Editing an antibody against a PqqD family protein

The starting design is an antibody Fv, paired heavy-chain and light-chain variable domains, with no reliably modelled position on its target, an alphaproteobacterial PqqD family protein. Every structure and effect here is predicted, and none comes from a binding measurement.

Target: MVTIDTVLVRTDHCLVSEIDNELVMMDVQSGHYFTLDAIGNNIWNRLEQPVRVGDLCVILEQAYAAPLDVITADVLRLLDSMAGEGLVKVAA

Starting design: VH: QVQLVQSGAEVKKPGASVKVSCKASGYSLTKMKAHWVRQAPGQRLEWMGWIFHVLDVDKYSQKFQGRVTITRDTSASTAYMELSSLRSEDTAVYYCAGPPLGGIRPPHMHYWGQGTLVTVSS VL: DIQMTQSPSTLSASVGDRVTITCRASQSIGKYLAWYQQKPGKAPKLLIYDADNLVSGVPSRFSGSGSGTEFTLTISSLQPDDFATYYCQQSHNTFRTFGQGTKVEIK

Backbone model:
């Protein structure tokens, strides 16, 4: 389970394309495809390097002018989903 | 509000080709992965292949490899399926299908076209 | 190709009955299984994806379960609108395959 203290980084085994500020992606091994909306695209880009989830949430609060508690709940749900699909991993 | 509208029924002779269109309305087809599925009378659904235009990826069922081509017209929000060297066994209803908008891993075949009957007879 | 085998092929039931349809995969497919309902002359309708996720707008009497090689679709209390053919479909890899179908008929 992902928490605000978890440090995450995205995986590197997907084909990725951006269209209209959204992402479409495919795992090259399974052929499973994924979509991320504009906020998910922003998060994906920030996960190129390891980042602490709490720090990510603060950045997104400033970018989207939304309450931090709402941002944190939404980000944790998204990152749990991404971890469950193998799109992100815990950084050592 | 999302609809997939397919071209009309076709009657073809053995050895000919057929090209079925699938026009999306309610969202941009350029983001959508299009699957093609057929169903012969009284038979199971049979997956033929899919195209994922923005990643330049297409995959076909081994059964249809070499006879099926799935393409897209990016300007018209339309996917196409062309099946060549038709035989009587290719008589079936042909469907296009695609995912909903949104979600990290949406189901692939949520929206379906109305189907296109292709009859192959001499 | 991953073979999908449904059981039973035909099922006779009455309104109000609990109906269970099974689907077996020839190899493990994790949870990557979908269930479709199809009525004569109509396109398939997606009911459930990833084994147990109910599609929005599908009645809650439908439920799915299973993982690996064994999956079930359950209709808790059959309604007149539920007489149809049901198909499972795996999406474990890029080469989708469907089960042979289970026809649910009025008894």
């Amino acid at each position: 389970m992902v928490t605000i203290d978890t440090v995450l980084v995205r995986t590197d085994h997907c084909l990725v394309s951006e269209i209209d500020n959204e992402l479409v992606m495919m795992d090259v091994q399974s052929g499973h495809y994924f979509t991320l909306d504009a906020i998910g695209n922003n998060i994906w880009n920030r996960l190129e390097q390891p980042v602490r989830v709490g720090d990510l949430c603060v950045i997104l609060e400033q970018a989207y002018a939304a309450p931090l508690d709402v941002i944190t709940a939404d980000v944790l749900r998204l990152l749990d989903s991404m971890a469950g699909e193998g799109l992100v991993k815990v950084a050592a | 509000q999302v609809q997939l509208v397919q071209s009309g029924a076709e009657v073809k002779k053995p050895g000919a080709s057929v090209k079925v269109s699938c026009k999306a309305s309610g969202y941009s087809l350029t983001k959508m992965k299009a699957h093609w599925v057929r169903q012969a009378p009284g038979q199971r659904l049979e997956w033929m292949g899919w195209i994922f235009h923005v990643l330049d990826v297409d995959k076909y069922s081994q059964k249809f490899q070499g006879r099926v081509t799935i393409t897209r017209d990016t300007s018209a929000s339309t996917a196409y399926m062309e099946l060549s060297s038709l035989r009587s066994e290719d008589t079936a209803v042909y469907y296009c299908a695609g995912p909903p908008l949104g979600g990290i891993r949406p189901p692939h075949m949520h929206y379906w076209g109305q189907g296109t009957l292709v009859t192959v007879s001499s | 190709d991953i073979q999908m085998t449904q059981s039973p092929s035909t099922l006779s039931a009455s309104v109000g009955d609990r109906v269970t349809i099974t689907c077996r995969a020839s190899q493990s497919i994790g949870k990557y299984l979908a269930w479709y309902q199809q009525k004569p002359g109509k396109a398939p309708k997606l009911l459930i994806y990833d084994a147990d996720n109910l599609v929005s707008g599908v009645p809650s009497r439908f439920s799915g379960s299973g993982s690996g090689t064994e999956f079930t679709l359950t209709i808790s209390s059959l309604q007149p609108d539920d007489f149809a053919t049901y198909y499972c479909q795996q999406s474990h890899n890029t080469f989708r395959t469907f089960g042979q179908g289970t026809k649910v008929e009025i008894k």

Numbering runs sequentially along each chain. Each variant is compared with the parent, the best design so far.

The first variant makes heavy-chain V54L in CDR-H2, where valine has no dependable contacts. Predicted binding is about the same. With the extra carbon the antibody still finds no settled pose, and the edit is dropped.

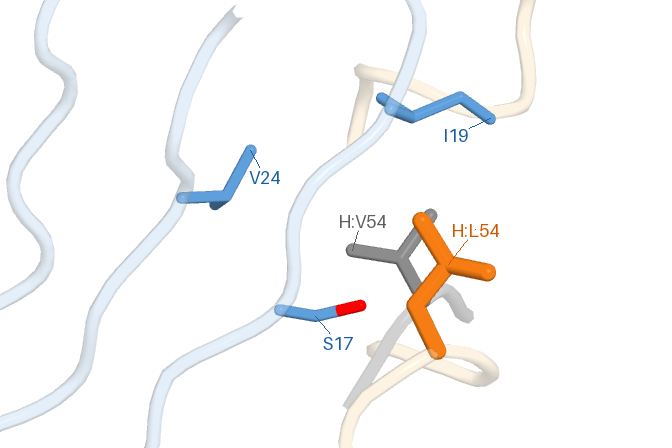
Heavy-chain V54L near target Ser17, Ile19 and Val24, with the old side chain gray, the new one orange and target residues blue. Only one of the repeated predictions is pictured each time, with dashes for its possible hydrogen bonds; only those that persist from model to model count as bonds in the text.

Heavy-chain K31L in CDR-H1 and I104F in CDR-H3 come together, again with no established contacts to lose. The modelled interaction gets stronger, and this becomes the parent. Leu31 only grazes target Val24. Phe104 lies against target Phe34, Leu36, Leu78, Ser81, Met82, Glu85 and Leu87, and its backbone hydrogen-bonds to that of Thr35. An aromatic ring plausibly suits this largely hydrophobic patch between strand and helix, though neither edit is tested alone.

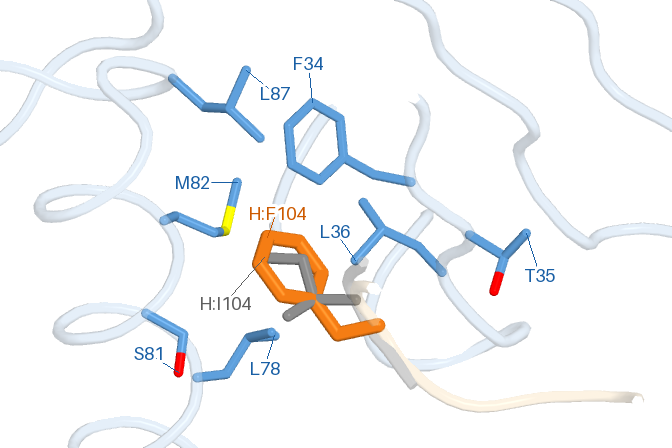
Heavy-chain I104F among target Phe34, Thr35, Leu36, Leu78, Ser81, Met82 and Leu87.

Heavy-chain G103D and R105S flank that phenylalanine. Gly103 hydrogen-bonds through its backbone to target Thr35, while Arg105 rests on Phe34 and forms a salt bridge with Glu85. Predicted binding is far weaker, and no clear pose survives. Removing a positive charge and adding a negative one near a glutamate may be responsible, as may losing glycine's flexibility.

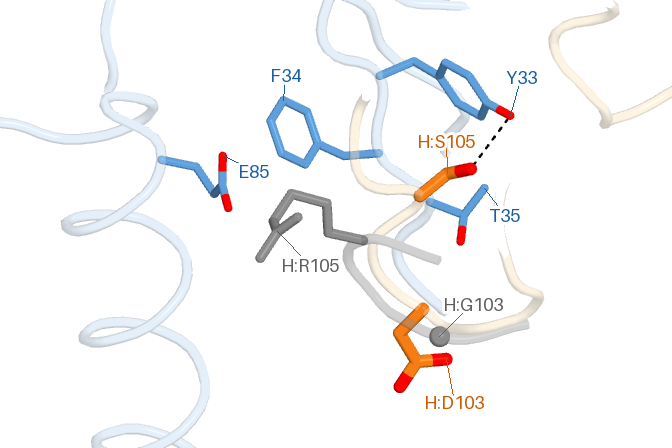
Heavy-chain G103D and R105S beside target Tyr33, Phe34, Thr35 and Glu85.

In CDR-L3, light-chain S91Y and N93S replace a serine with a backbone hydrogen bond to target His32 and an asparagine that brushes Ser30. The variant is inferior by the score. Its placement becomes uncertain, perhaps because tyrosine crowds the close approach to His32, although either edit could contribute.

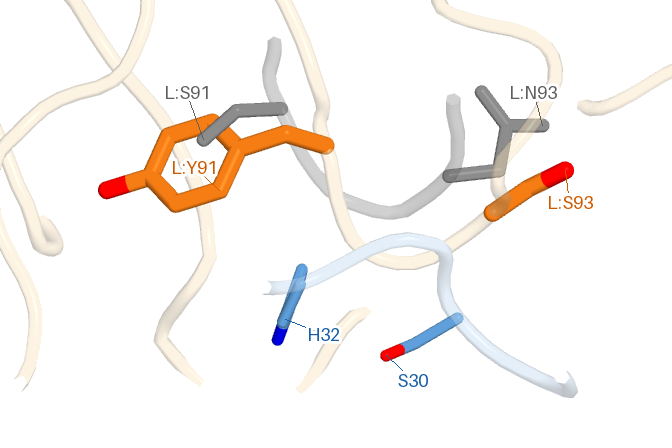
Light-chain S91Y and N93S near target Ser30 and His32.

Heavy-chain H108D changes a CDR-H3 histidine that only skims target Tyr33. The modelled interaction gets much stronger, and the edit is carried forward. Asp108 has no lasting target contact, but heavy-chain Lys33 now meets target Met26, and heavy-chain Trp50 meets Gly31. Light-chain Thr94 leaves Gly31 and shifts its backbone hydrogen bond from Ser30 to Gln29, while light-chain His92 loses its bond to target His32. The effect seems indirect, possibly through the shape of CDR-H3.

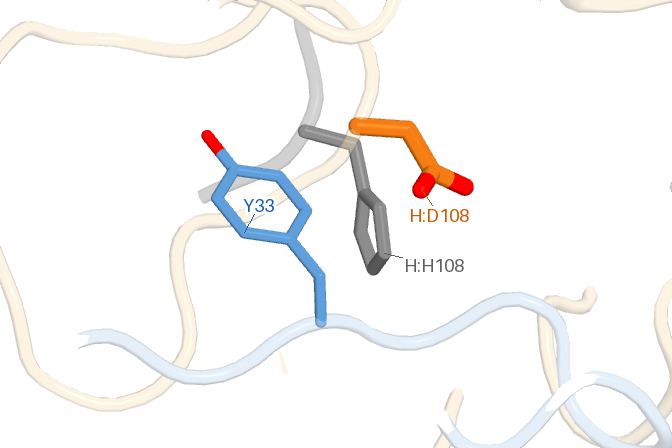
Heavy-chain H108D near target Tyr33.

Next come heavy-chain G103S and R105K. In this parent, Gly103 still bonds to target Thr35, and Arg105 contacts His32 and Phe34 while pairing with Glu85. These edits are expected to reduce affinity. Ser103 keeps the backbone bond and Lys105 the packing, but the salt bridge disappears, as do the contacts gained with H108D. Arginine's broad charged group may reach Glu85 better than lysine does, though the serine could also matter.

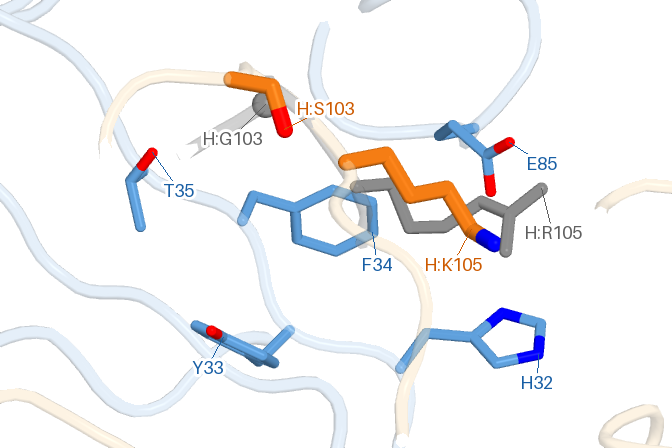
Heavy-chain G103S and R105K with target His32, Tyr33, Phe34, Thr35 and Glu85.

Heavy-chain P106S replaces a CDR-H3 proline lying against target Tyr33. Predicted binding is weaker. Serine still touches the tyrosine, but heavy-chain Trp50 leaves Gly31, and light-chain Asp50 comes near the like-charged target Glu85. Proline's ring probably holds the loop in a useful shape.

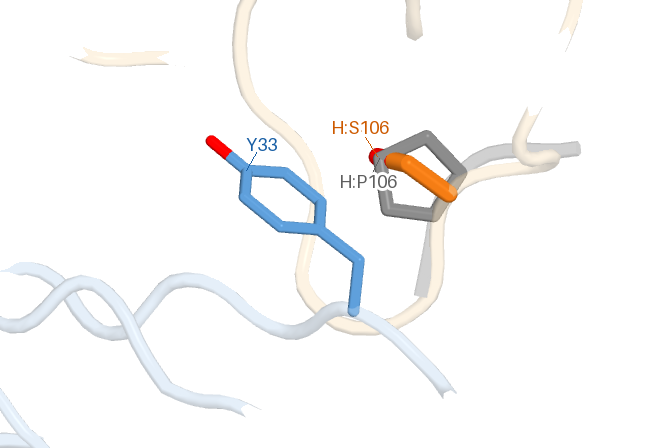
Heavy-chain P106S against target Tyr33.

Heavy-chain P106L puts a larger hydrophobic residue in place of the same proline on target Tyr33. By the score, this variant is far inferior. Leucine keeps that contact, yet heavy-chain Lys33, Trp50 and Val54 lose their packing on target Met26, Gly31 and Val24, respectively. Hydrophobicity apparently cannot substitute for proline's shape and rigidity.

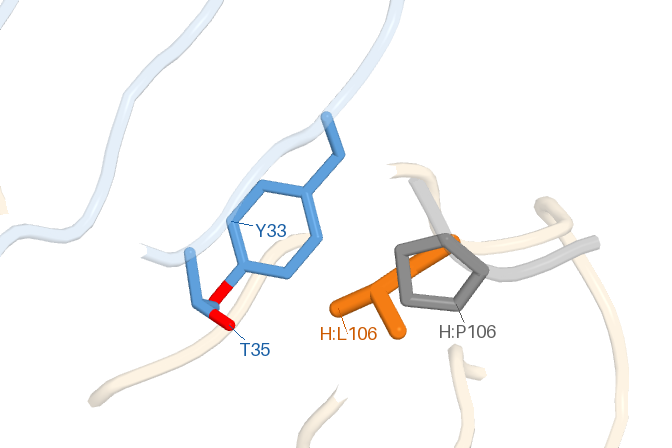
Heavy-chain P106L beside target Tyr33 and Thr35.

Light-chain T94A trims a CDR-L3 residue whose backbone bonds to that of target Gln29. The edit is expected to enhance affinity and joins the parent. Alanine preserves the bond, and heavy-chain Val57 gains contact with target Val28. A smaller side chain may let this target loop settle closer.

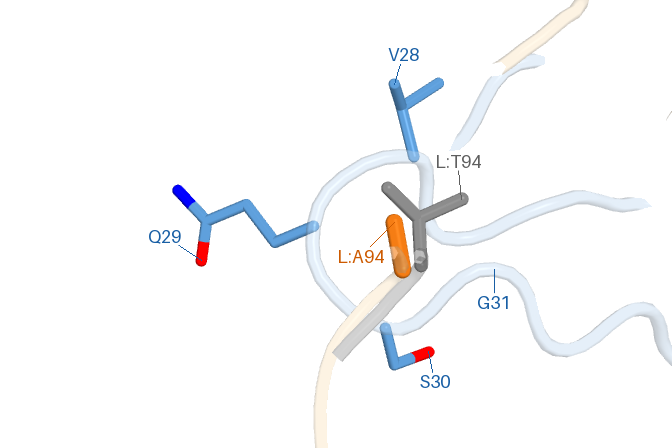
Light-chain T94A alongside target Val28, Gln29, Ser30 and Gly31.

Heavy-chain L31A and R105S alter a leucine now lacking any steady contact and the arginine on target His32, Phe34 and Glu85. The modelled interaction gets weaker. Ala31 grazes target Tyr33, Ser105 retains only Phe34, and light-chain Asp50 sits near Glu85. Heavy-chain Leu55 picks up Ser17 and Met26 without making up the difference. The missing salt bridge is a likely cause, though the edits are not separated.

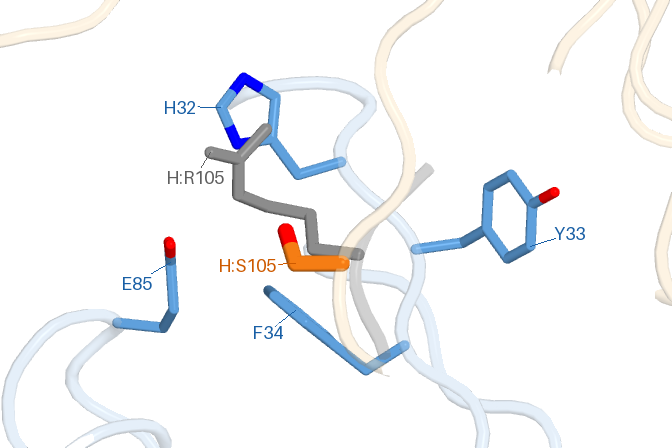
Heavy-chain R105S with target His32, Tyr33, Phe34 and Glu85.

In CDR-H2, heavy-chain L55N swaps out a leucine resting on target Leu15. Predicted binding is weaker. Asparagine hardly reaches Leu15, and light-chain Ala94 loses its bond to Gln29, although heavy-chain Met32 and Phe52 gain hydrophobic contacts. A polar amide is probably a poor partner for the target's leucine.

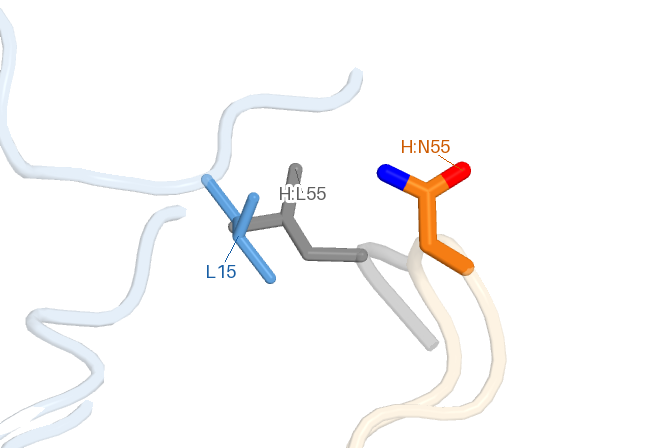
Heavy-chain L55N near target Leu15, with the old binder laid onto the new pose.

Heavy-chain P106S returns, now in the parent carrying light-chain Ala94, where the proline still lies on target Tyr33. This time the edit is expected to reduce affinity sharply. Serine keeps the tyrosine contact, but heavy-chain Val57 comes off target Val28 and heavy-chain Arg105 no longer packs against Glu85. Again, proline seems to position other residues.

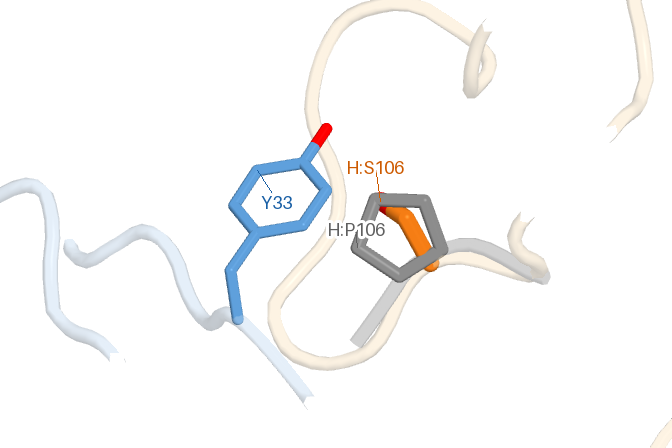
Heavy-chain P106S next to target Tyr33.

Heavy-chain K33L changes a CDR-H1 lysine that lies along target Met26 and Tyr33 and hydrogen-bonds to the Gly31 backbone. The result is inferior by the score. Leucine keeps the packing but cannot make the bond, which may explain the decline. Heavy-chain Val57 also leaves Met26, and new contacts from heavy-chain Leu31 and Leu55 do not compensate.

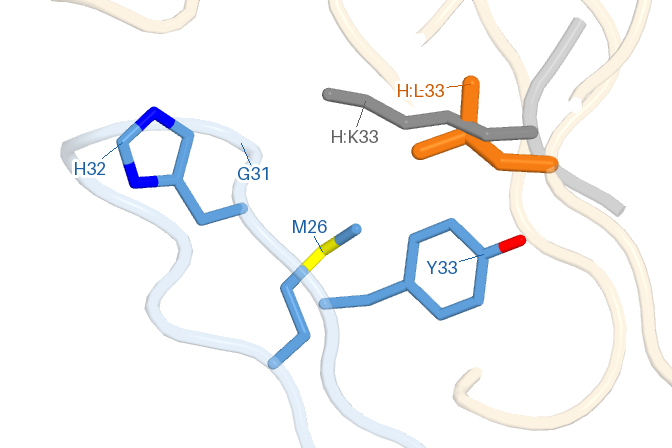
Heavy-chain K33L with target Met26, Gly31, His32 and Tyr33.

Heavy-chain S28T alters a CDR-H1 serine with no consistent target contact. The modelled interaction is essentially unchanged, and the parent stays. Threonine is equally uninvolved, as suits a peripheral position, although heavy-chain Lys33 loses its packing on target Met26.

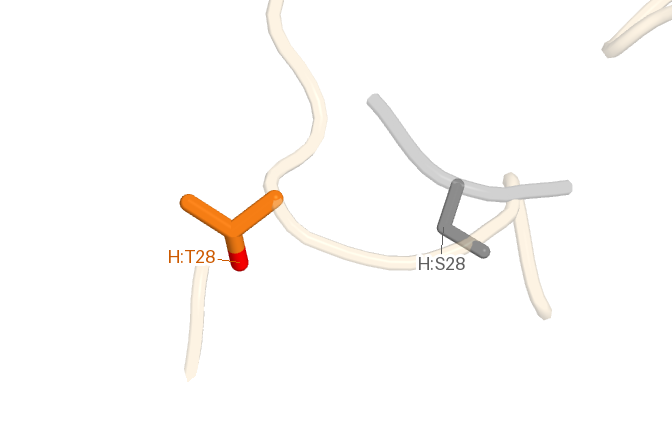
Heavy-chain S28T, with the old binder laid onto the new pose and no target residue close enough to draw.

Heavy-chain K33F is paired with light-chain R96Y in CDR-L3. The lysine touches target Met26 and Tyr33 and bonds to the Gly31 backbone, while the arginine bonds to the backbone of Ser30 and Gly31. Predicted binding is weaker. Phe33 keeps only the packing, Tyr96 makes no stable contact, and the antibody's hold on target Val28 and Gln29 lapses too. This target loop seems to prefer long hydrogen-bond donors, though the two edits' shares are unknown.

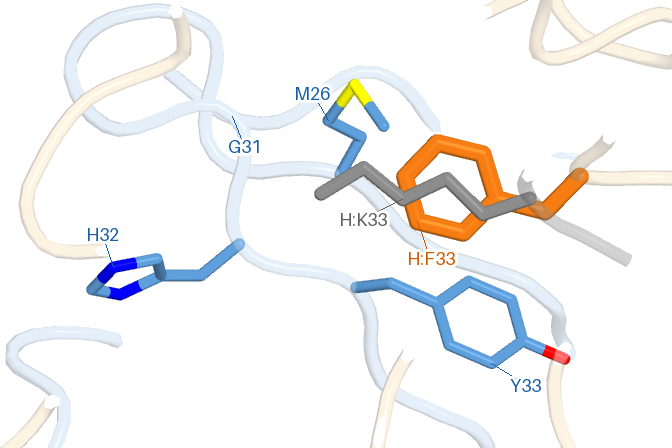
Heavy-chain K33F with target Met26, Gly31, His32 and Tyr33.

The best design overall carries heavy-chain K31L, I104F and H108D with light-chain T94A. Its predicted binding is far stronger than the start's, and its interface is confidently modelled.

Final design: VH: QVQLVQSGAEVKKPGASVKVSCKASGYSLTLMKAHWVRQAPGQRLEWMGWIFHVLDVDKYSQKFQGRVTITRDTSASTAYMELSSLRSEDTAVYYCAGPPLGGFRPPDMHYWGQGTLVTVSS VL: DIQMTQSPSTLSASVGDRVTITCRASQSIGKYLAWYQQKPGKAPKLLIYDADNLVSGVPSRFSGSGSGTEFTLTISSLQPDDFATYYCQQSHNAFRTFGQGTKVEIK

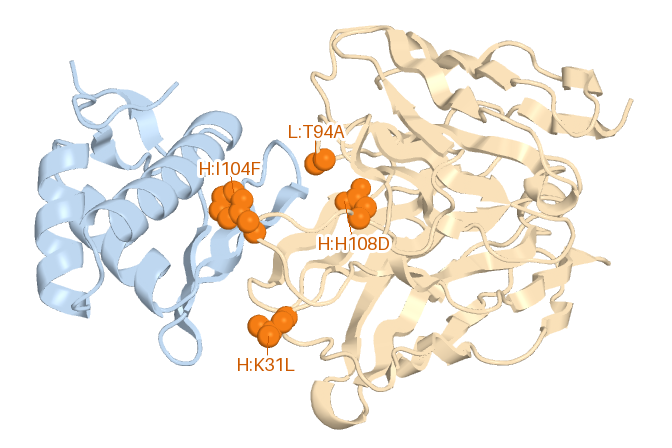
The final complex, with the target pale blue, the binder pale orange and side chains that differ from the start as orange spheres.

The predictions favor a CDR-H3 that bonds to target Thr35 through the backbone of heavy-chain Gly103 and Phe104, with the aromatic ring in the patch around target Phe34, Leu36, Leu78 and Met82. They favor arginine at heavy-chain 105 for target Glu85, which light-chain Lys31 and Tyr32 also engage, along with proline at heavy-chain 106 and aspartate at 108, apparently for loop shape.

Hydrophobic heavy-chain Trp50, Phe52, Val54, Leu55 and Val57 cover target Leu15, Val24, Met26 and Val28. The target stretch from Gln29 to His32 is best served in these models by hydrogen bonds from heavy-chain Lys33 and light-chain Ser91, Ala94 and Arg96, with small side chains at light-chain 91 and 94. The predictions argue against replacing heavy-chain Pro106, losing the Glu85 salt bridge, putting a polar residue against target Leu15, or trading the donors that reach target Gly31 for hydrophobic bulk.